The starting design here is a nanobody, and its target is the citrate lyase acyl carrier protein from bacteria, possibly one domain of a longer chain. Please read everything below as likely but untested: the structures and the effects on binding all come from a computed model, and nobody has measured them.

Target sequence: MEILNNAIAGTLESSDAQVQVFPQKGELNIHVESSVMNQYGRQIKLTAENTLKQLGVTEGKLIIIDKGALECTLKARIECAVFRSCGQSETNIPWEVL
Starting nanobody: QVQLVEYGGGSVQAGGYLRLSCVASGSTDSILVTGWYRQAPGKERELVASILSSGQITYADSVKGRFTISRDNAKNTVYLQMNSLKPEDTAVYYCAAFLNTYDSDPYWGQGTQVTVSS

Modelled complex:
Amino acid sequence: MEILNNAIAGTLESSDAQVQVFPQKGELNIHVESSVMNQYGRQIKLTAENTLKQLGVTEGKLIIIDKGALECTLKARIECAVFRSCGQSETNIPWEVL
Amino acid sequence: QVQLVEYGGGSVQAGGYLRLSCVASGSTDSILVTGWYRQAPGKERELVASILSSGQITYADSVKGRFTISRDNAKNTVYLQMNSLKPEDTAVYYCAAFLNTYDSDPYWGQGTQVTVSS
Repeated sequence: MEILNNAIAGTLESSDAQVQVFPQKGELNIHVESSVMNQYGRQIKLTAENTLKQLGVTEGKLIIIDKGALECTLKARIECAVFRSCGQSETNIPWEVL
Repeated sequence: QVQLVEYGGGSVQAGGYLRLSCVASGSTDSILVTGWYRQAPGKERELVASILSSGQITYADSVKGRFTISRDNAKNTVYLQMNSLKPEDTAVYYCAAFLNTYDSDPYWGQGTQVTVSS
């Protein structure tokens, strides 16, 4: 998949993570902010890198604001943001994810 | 390179209002996201509101319905209208900009103090 448009998934609520994605050439550029310790920031970045690798995404900028999300929640938010960014219109977005 | 300057901080009574401005200069065409953050004494800096270049807006739960972020592209200025202020809103408010560059870190303003007394 390719990040072609700006997109957002997730919220700034407790136990959630907000993921913003932007088109950017070159390598993946991932910024992580977390309400938990810096050590969790490295784990969040690794989860993001692994999720993007599974999606076949090699380029783009991500901004991740974590409010204590479980790994599965973070993965789902990254997948949703990438899906929304792939040039699909908002009218075609499945209702399973906000 | 971007420089950010915050204006509009001050002291106000609970229930009052303030409007903050973040004026950007330099390579402003590269800005992807402008955000307002705050840092209360003894706490970590937290995101309060953000606006993407696309116009999409995000708020922290603690400020939804009370704060409004907006942008004037002609003035390179992002505003934060803060209504129904509470003592717990007391903090230094910072503007931050994420650019479409290789550097993943945002640029920060110097901050402006907001004090809400009961």

The nanobody sits on a patch of target strands and their neighbouring loops. The patch has a greasy side (Leu12, Phe22, Ile63, Ile65) interspersed with polar and charged residues (Gln24, Asn29, His31, Glu33, Lys61).

From the binder's side, CDR1 places Leu32 against target Phe22 and Lys61, and Val33 against Phe22. In CDR2, Leu52 rests on target Ile8 and Phe22, while Thr58 packs on Leu12 and Gln18 and hydrogen-bonds to Gln18. CDR3 does much of the rest. Phe98 lies on target His31 and Ile63, and the residues after it run along the target making hydrogen bonds, many of them from the binder's backbone. Framework residues join in too: Tyr37 hydrogen-bonds to target Glu33, and Leu47 packs on Leu12. One feature looks awkward, since binder Asp61 sits close to target Glu13, and both are negative.

The first variant is p.Leu32Ile/p.Phe98Ile. Leu32 packs on target Phe22 and Lys61, and Phe98 packs on His31 and Ile63. The pair is a far poorer predicted binder, so the starting design remains the current lead. The model no longer settles on a reliable placement, so there are no new contacts to interpret. Isoleucine is still greasy but lacks the aromatic ring of Phe98, which may matter, though the pair cannot say which substitution does the harm.

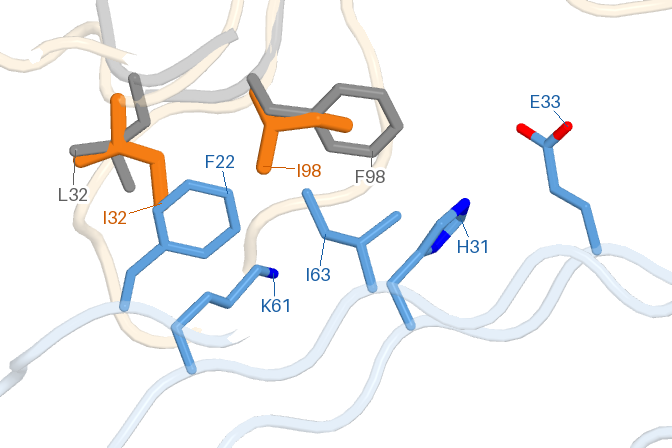
Close-up of p.Leu32Ile/p.Phe98Ile with target residues Phe22, His31, Glu33, Lys61 and Ile63; the old side chains are gray, the new ones orange and the target's residues blue. These views use one predicted model apiece and draw its polar contacts as dashes; the text counts only contacts that most of the models share.

Next comes p.Phe98Lys/p.Asp103Ala. Phe98 has the contacts just described, while Asp103 reaches target Lys61 through a backbone hydrogen bond. Predicted affinity decreases sharply, and the lead stays put. Again the model gives no dependable pose. A plausible reason is that lysine brings a positive charge to a spot where Phe98 rests on greasy Ile63, but the alanine at 103 could contribute as well.

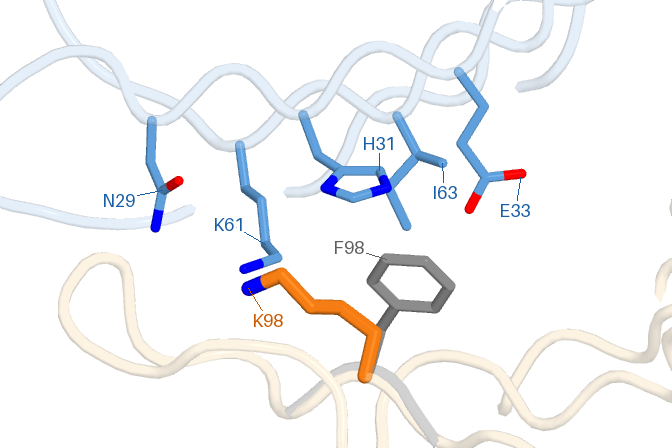
Close-up of p.Phe98Lys, laid onto the earlier design's pose, with target residues Asn29, His31, Glu33, Lys61 and Ile63.

p.Leu32Trp tests position 32 alone, where leucine packs on target Phe22 and Lys61. This variant is a much poorer predicted binder and is dropped. The model cannot place it with confidence either. Tryptophan is greasy enough for the spot but far larger than leucine, so a lack of room is the likeliest explanation.

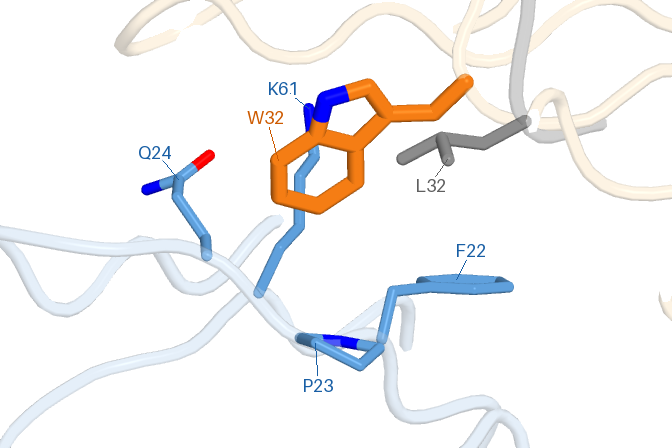
Close-up of p.Leu32Trp with target residues Phe22, Pro23, Gln24 and Lys61.

p.Asp103Glu keeps the negative charge and lengthens the side chain by one carbon. Asp103 makes its backbone hydrogen bond to target Lys61. Here predicted affinity increases, and the variant becomes the current lead. Glu103 keeps the bond to Lys61 and adds a second backbone hydrogen bond, to Asn29, while binder Asp105 now hydrogen-bonds to target His31. Since the gains at 103 come through the backbone, the longer side chain probably helps indirectly, by letting the loop settle a little differently.

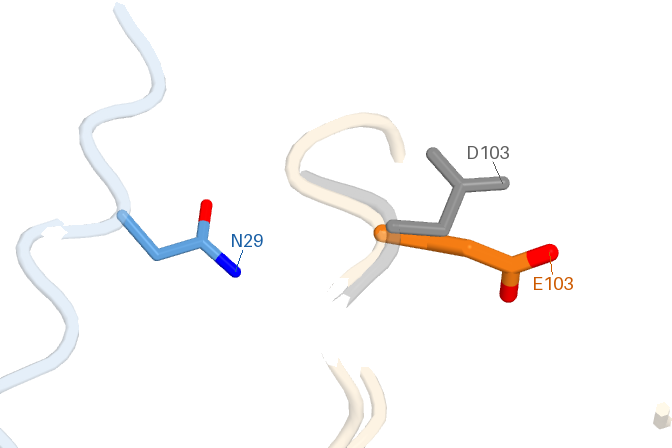
Close-up of p.Asp103Glu with target residue Asn29.

p.Val33Tyr/p.Asp105Glu is built on that lead. Val33 packs on target Phe22, and Asp105 holds its hydrogen bond to His31. The variant turns out a far poorer predicted binder, and the lead is unchanged. Oddly, the contacts look richer: Tyr33 touches target Gln20, Phe22 and Ile63, and Glu105 keeps the bond to His31. The contacts therefore don't explain the loss. The bulk of tyrosine in place of small valine is one suspect, but the two substitutions are not separated.

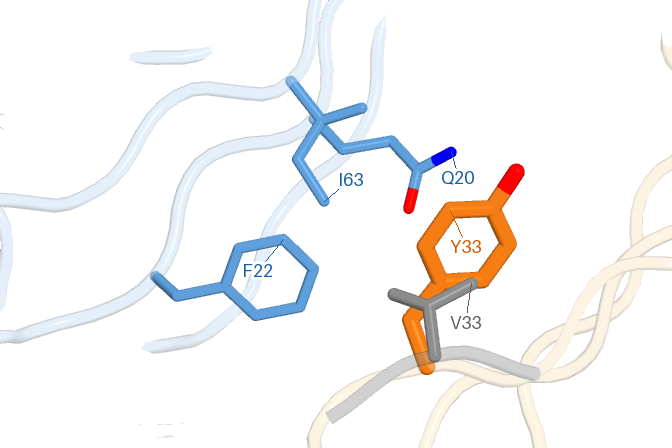
Close-up of p.Val33Tyr with target residues Gln20, Phe22 and Ile63.

With p.Tyr102Glu, an aromatic residue whose backbone hydrogen-bonds to target Asn29 gives way to an acid. Predicted affinity decreases, so the lead stands. The backbone bond at 102 survives, but two neighbours lose theirs: Asn100 to target Gln24, and Glu103 to Asn29. A likely reason is charge, because the new glutamate sits right beside Glu103 and the two would repel.

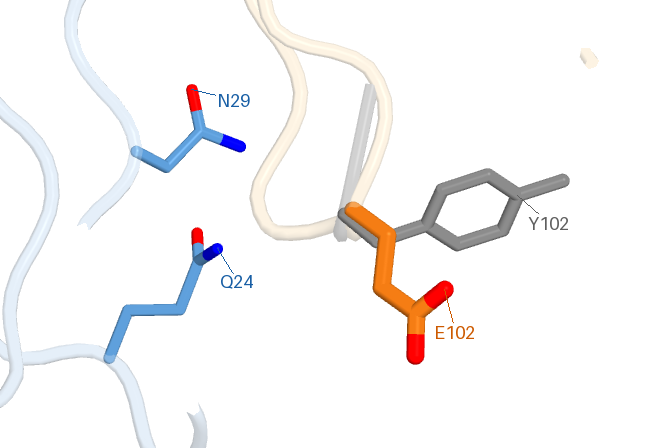
Close-up of p.Tyr102Glu with target residues Gln24 and Asn29.

p.Ser50Met turns to CDR2, where Ser50 makes only marginal contact with target Gln20. The variant is a better predicted binder and takes over as the current lead. Met50 now packs on target Ile65. This reads as a simple case of a small polar side chain giving way to a long greasy one near a greasy residue.

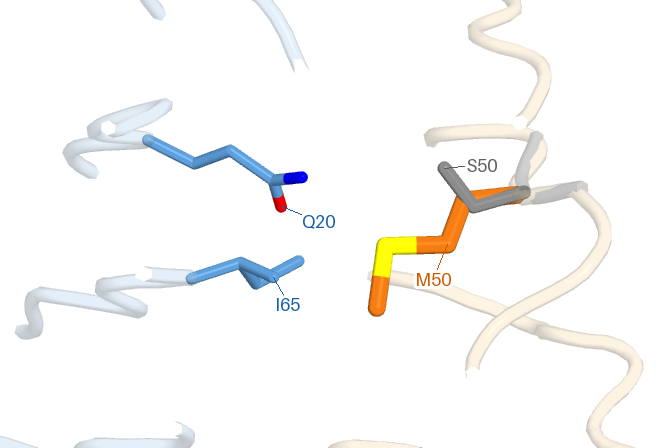
Close-up of p.Ser50Met with target residues Gln20 and Ile65.

p.Leu99His returns to CDR3. Leu99 hydrogen-bonds to target Lys61 through its backbone. Predicted affinity falls steeply, and the variant is not kept. His99 loses that bond and is left with only a glancing approach to Lys61, while Ser104 gains some packing on target His31. The lost backbone bond probably accounts for part of the drop.

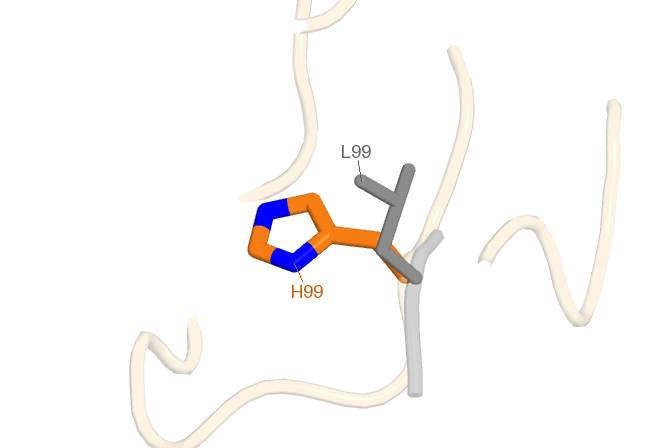
Close-up of p.Leu99His; no target residue is close enough to be drawn.

p.Phe98Tyr adds a single hydroxyl to the ring that packs on target His31 and Ile63. It is a much poorer predicted binder than the current lead, which stays. Tyr98 keeps both packing contacts and even gains a hydrogen bond to target Glu33, so the contact list alone would suggest the opposite. Perhaps the cost of placing a polar group in this mostly greasy spot outweighs the new bond, but the contacts don't show it.

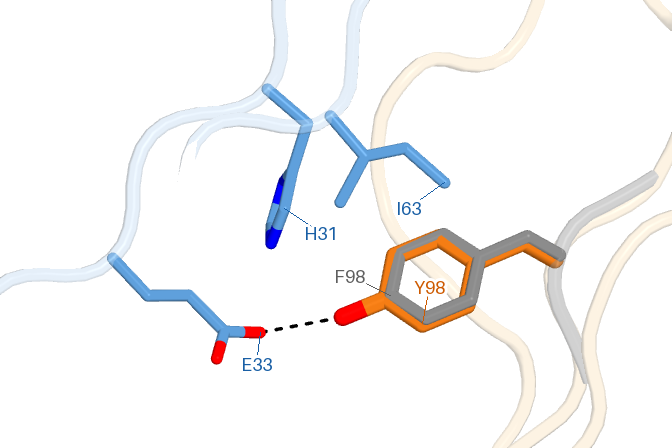
Close-up of p.Phe98Tyr with target residues His31, Glu33 and Ile63.

p.Leu99Ser asks about position 99 again, where the backbone bonds to target Lys61. The result is another large decrease in predicted affinity, and the lead holds. This time the backbone bond to Lys61 is intact, and Asn100 merely swaps its side-chain bond to target Gln24 for a backbone one. So the bond to Lys61 is not the whole story at 99. Histidine and serine are both more polar than leucine, which hints that the position needs a greasy side chain, perhaps to support the loop, as Leu99 shows no side-chain contact with the target.

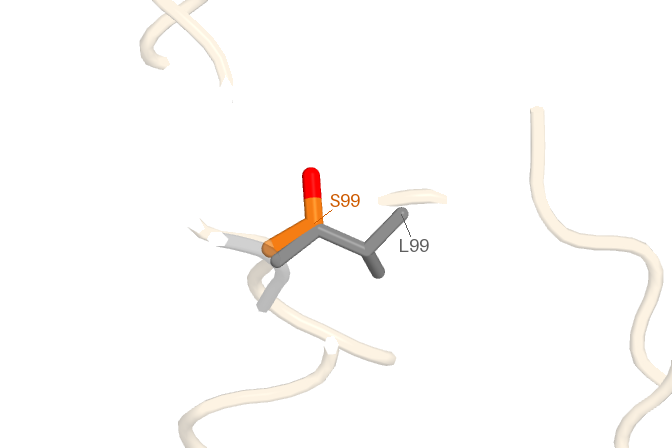
Close-up of p.Leu99Ser; no target residue is close enough to be drawn.

p.Leu32Asn/p.Asn100Ala changes two loops together. Leu32 packs on target Phe22 and Lys61, and Asn100 hydrogen-bonds to Gln24. The pair is a far poorer predicted binder and goes no further. No trustworthy pose emerges. Polar asparagine is a poor match for Phe22, which may be the main problem, but the alanine cannot be cleared from this variant alone.

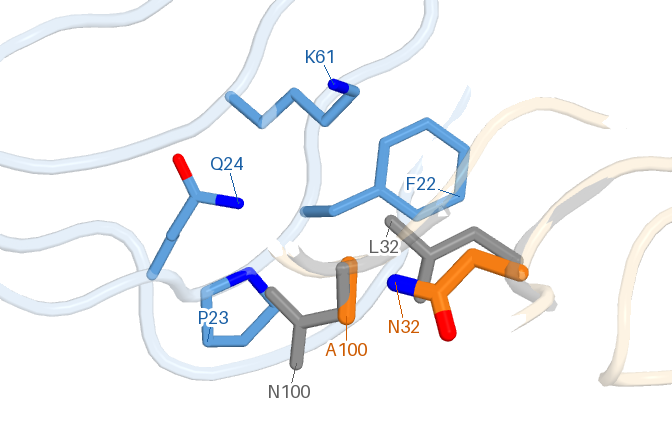
Close-up of p.Leu32Asn/p.Asn100Ala, laid onto the earlier design's pose, with target residues Phe22, Pro23, Gln24 and Lys61.

p.Thr101Gln affects a residue that bonds to target Gln24 and Asn29 through its backbone. Predicted affinity decreases, and the lead remains. Both backbone bonds persist. Val33 picks up packing on target Ile63, Ser104 on His31 and Asn100 on Gln24, although Asn100 gives up its hydrogen bond to Gln24. On balance the contacts don't account for the loss; the larger side chain may simply fit the loop less well.

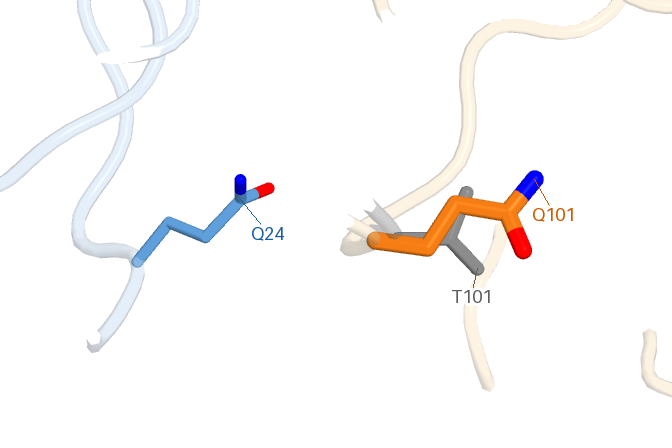
Close-up of p.Thr101Gln with target residue Gln24.

p.Thr101Val makes a gentler change at the same place, with the same two backbone bonds at stake. Predicted affinity is essentially unchanged, so the current lead is retained. Val101 keeps both bonds. Valine is close to threonine in size but has no hydroxyl, which suggests that the hydroxyl contributes little here.

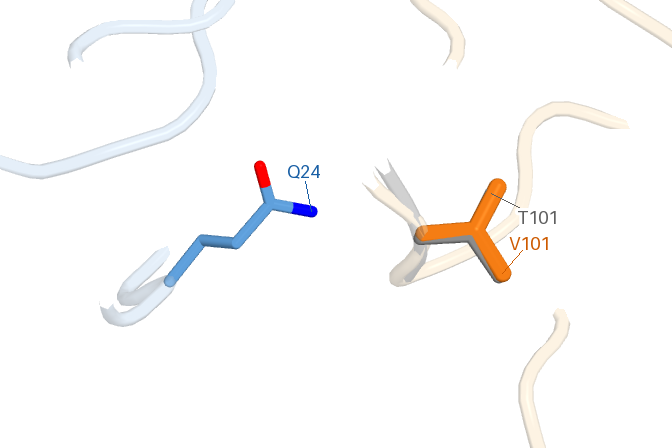
Close-up of p.Thr101Val with target residue Gln24.

p.Asn100Asp replaces the side chain that hydrogen-bonds to target Gln24 with a charged one of similar size. It comes out level with the lead as a predicted binder, and is not adopted. Asp100 loses the bond and only grazes target Pro23 and Gln24. By inference, that hydrogen bond is worth little to the prediction, so its loss is unlikely to be what hurts the Glu102 and Gln101 variants.

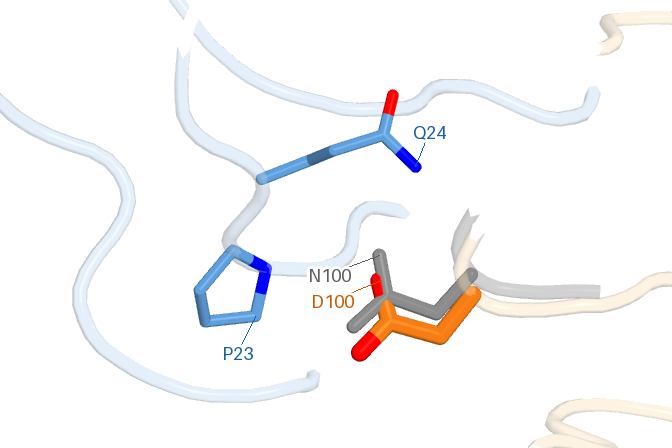
Close-up of p.Asn100Asp with target residues Pro23 and Gln24.

p.Ser54Thr adds a methyl group in CDR2 at a residue with no steady contact to the target. Predicted affinity barely moves, and the lead carries on. Thr54 does pack on target Asn6, but a small contact with a polar loop residue probably adds little.

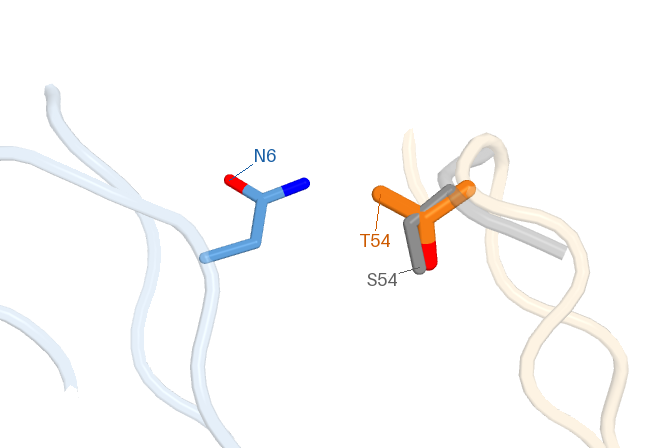
Close-up of p.Ser54Thr with target residue Asn6.

p.Tyr59Ala/p.Ser104Thr combines a CDR2 trim with a CDR3 addition. Tyr59 only skirts target Leu12, and Ser104 makes a backbone hydrogen bond to His31. The variant is a better predicted binder and becomes the current lead. Ala59 still does no more than skirt Leu12, whereas Thr104 hydrogen-bonds to target Asn29 and packs on His31. The visible gains are at 104, where the extra methyl offers more surface for packing, but the pair leaves the credit shared.

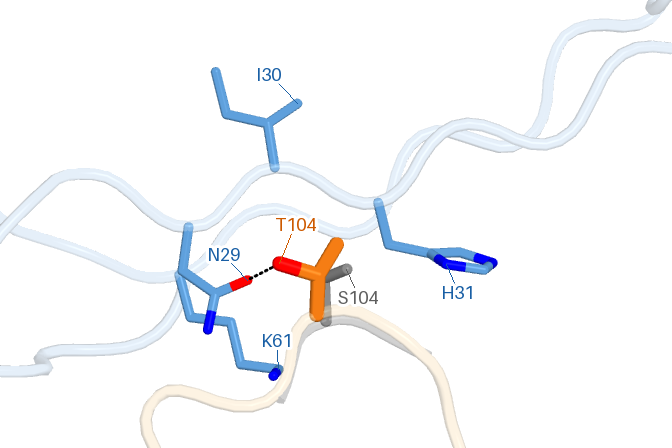
Close-up of p.Ser104Thr with target residues Asn29, Ile30, His31 and Lys61.

p.Thr104Val follows at that same residue, removing the hydroxyl that could support the bond to target Asn29 while leaving the bulk that packs on His31. Predicted affinity is about the same, and the lead is kept. Val104 still packs on His31 and makes a backbone hydrogen bond to it, while Leu99 loses its backbone bond to Lys61. Similar bulk in both side chains may be why the swap is nearly neutral.

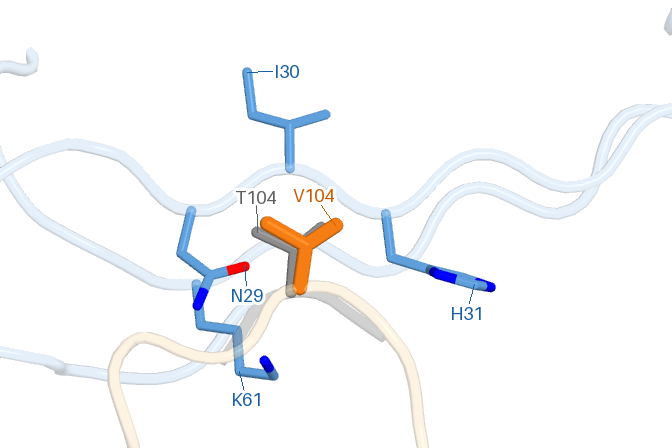
Close-up of p.Thr104Val with target residues Asn29, Ile30, His31 and Lys61.

p.Phe98Tyr is then repeated on the newer lead, where Phe98 still packs on target His31 and Ile63. Once more it is a poorer predicted binder, though by a smaller margin than before, and the lead survives. Tyr98 again keeps the packing and gains the hydrogen bond to Glu33. The same mismatch between contacts and outcome appears in two backgrounds, which strengthens the case for a plain, nonpolar ring.

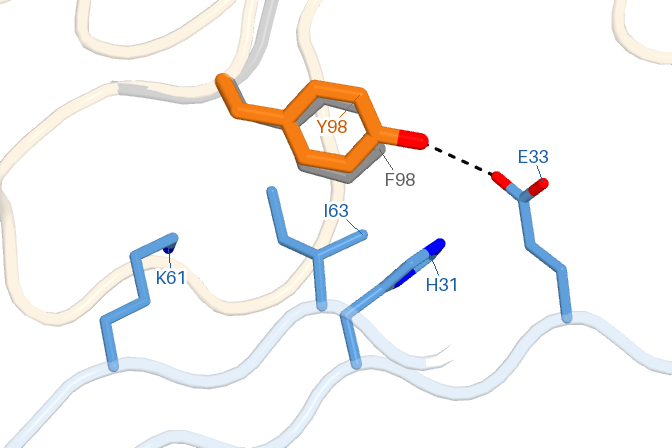
Close-up of p.Phe98Tyr in the newer lead with target residues His31, Glu33, Lys61 and Ile63.

The best design overall is therefore the one carrying p.Ser50Met/p.Tyr59Ala/p.Asp103Glu/p.Ser104Thr, which is a far better predicted binder than the starting nanobody.

Final nanobody: QVQLVEYGGGSVQAGGYLRLSCVASGSTDSILVTGWYRQAPGKERELVAMILSSGQITAADSVKGRFTISRDNAKNTVYLQMNSLKPEDTAVYYCAAFLNTYETDPYWGQGTQVTVSS

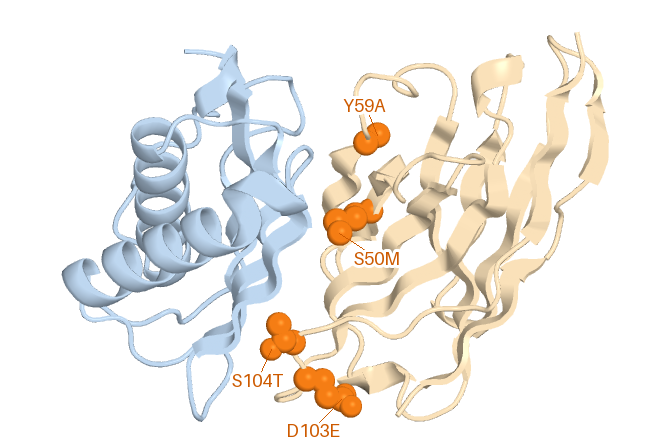
The whole final complex, with the target in pale blue, the binder in pale orange and the side chains that differ from the start as orange spheres.

As for what this target wants from a binder, the predictions favor a greasy core framed by a well-ordered CDR3. Position 98 wants phenylalanine, set against target His31 and Ile63; tyrosine loses twice, while isoleucine and lysine fail only in pairs. Position 32 favors leucine against Phe22 and Lys61. Tryptophan fails there by itself, and isoleucine and asparagine fail in company. Leucine at 99 also looks important, since both polar replacements are costly, even when the backbone bond to Lys61 remains.

Along the rest of CDR3, the backbone bonds to target Gln24, Asn29 and Lys61 are worth preserving. Glutamate suits 103, but an acid next door at 102 does not. Position 101 accepts threonine or valine and disfavors glutamine, and 100 tolerates asparagine or aspartate. At 104, threonine and valine are about equal, and either can pack on His31.

In CDR2, methionine at 50 is favored, plausibly through greasy contact near Ile65, although that contact is not among the main ones in the final model. Position 54 hardly matters, and the value of alanine at 59 is unresolved. The things to avoid are polar or charged groups in the greasy core, and oversized side chains at 32 and perhaps 33. Binder Asp61 still faces target Glu13, and a neutral or positive residue there remains an untested idea.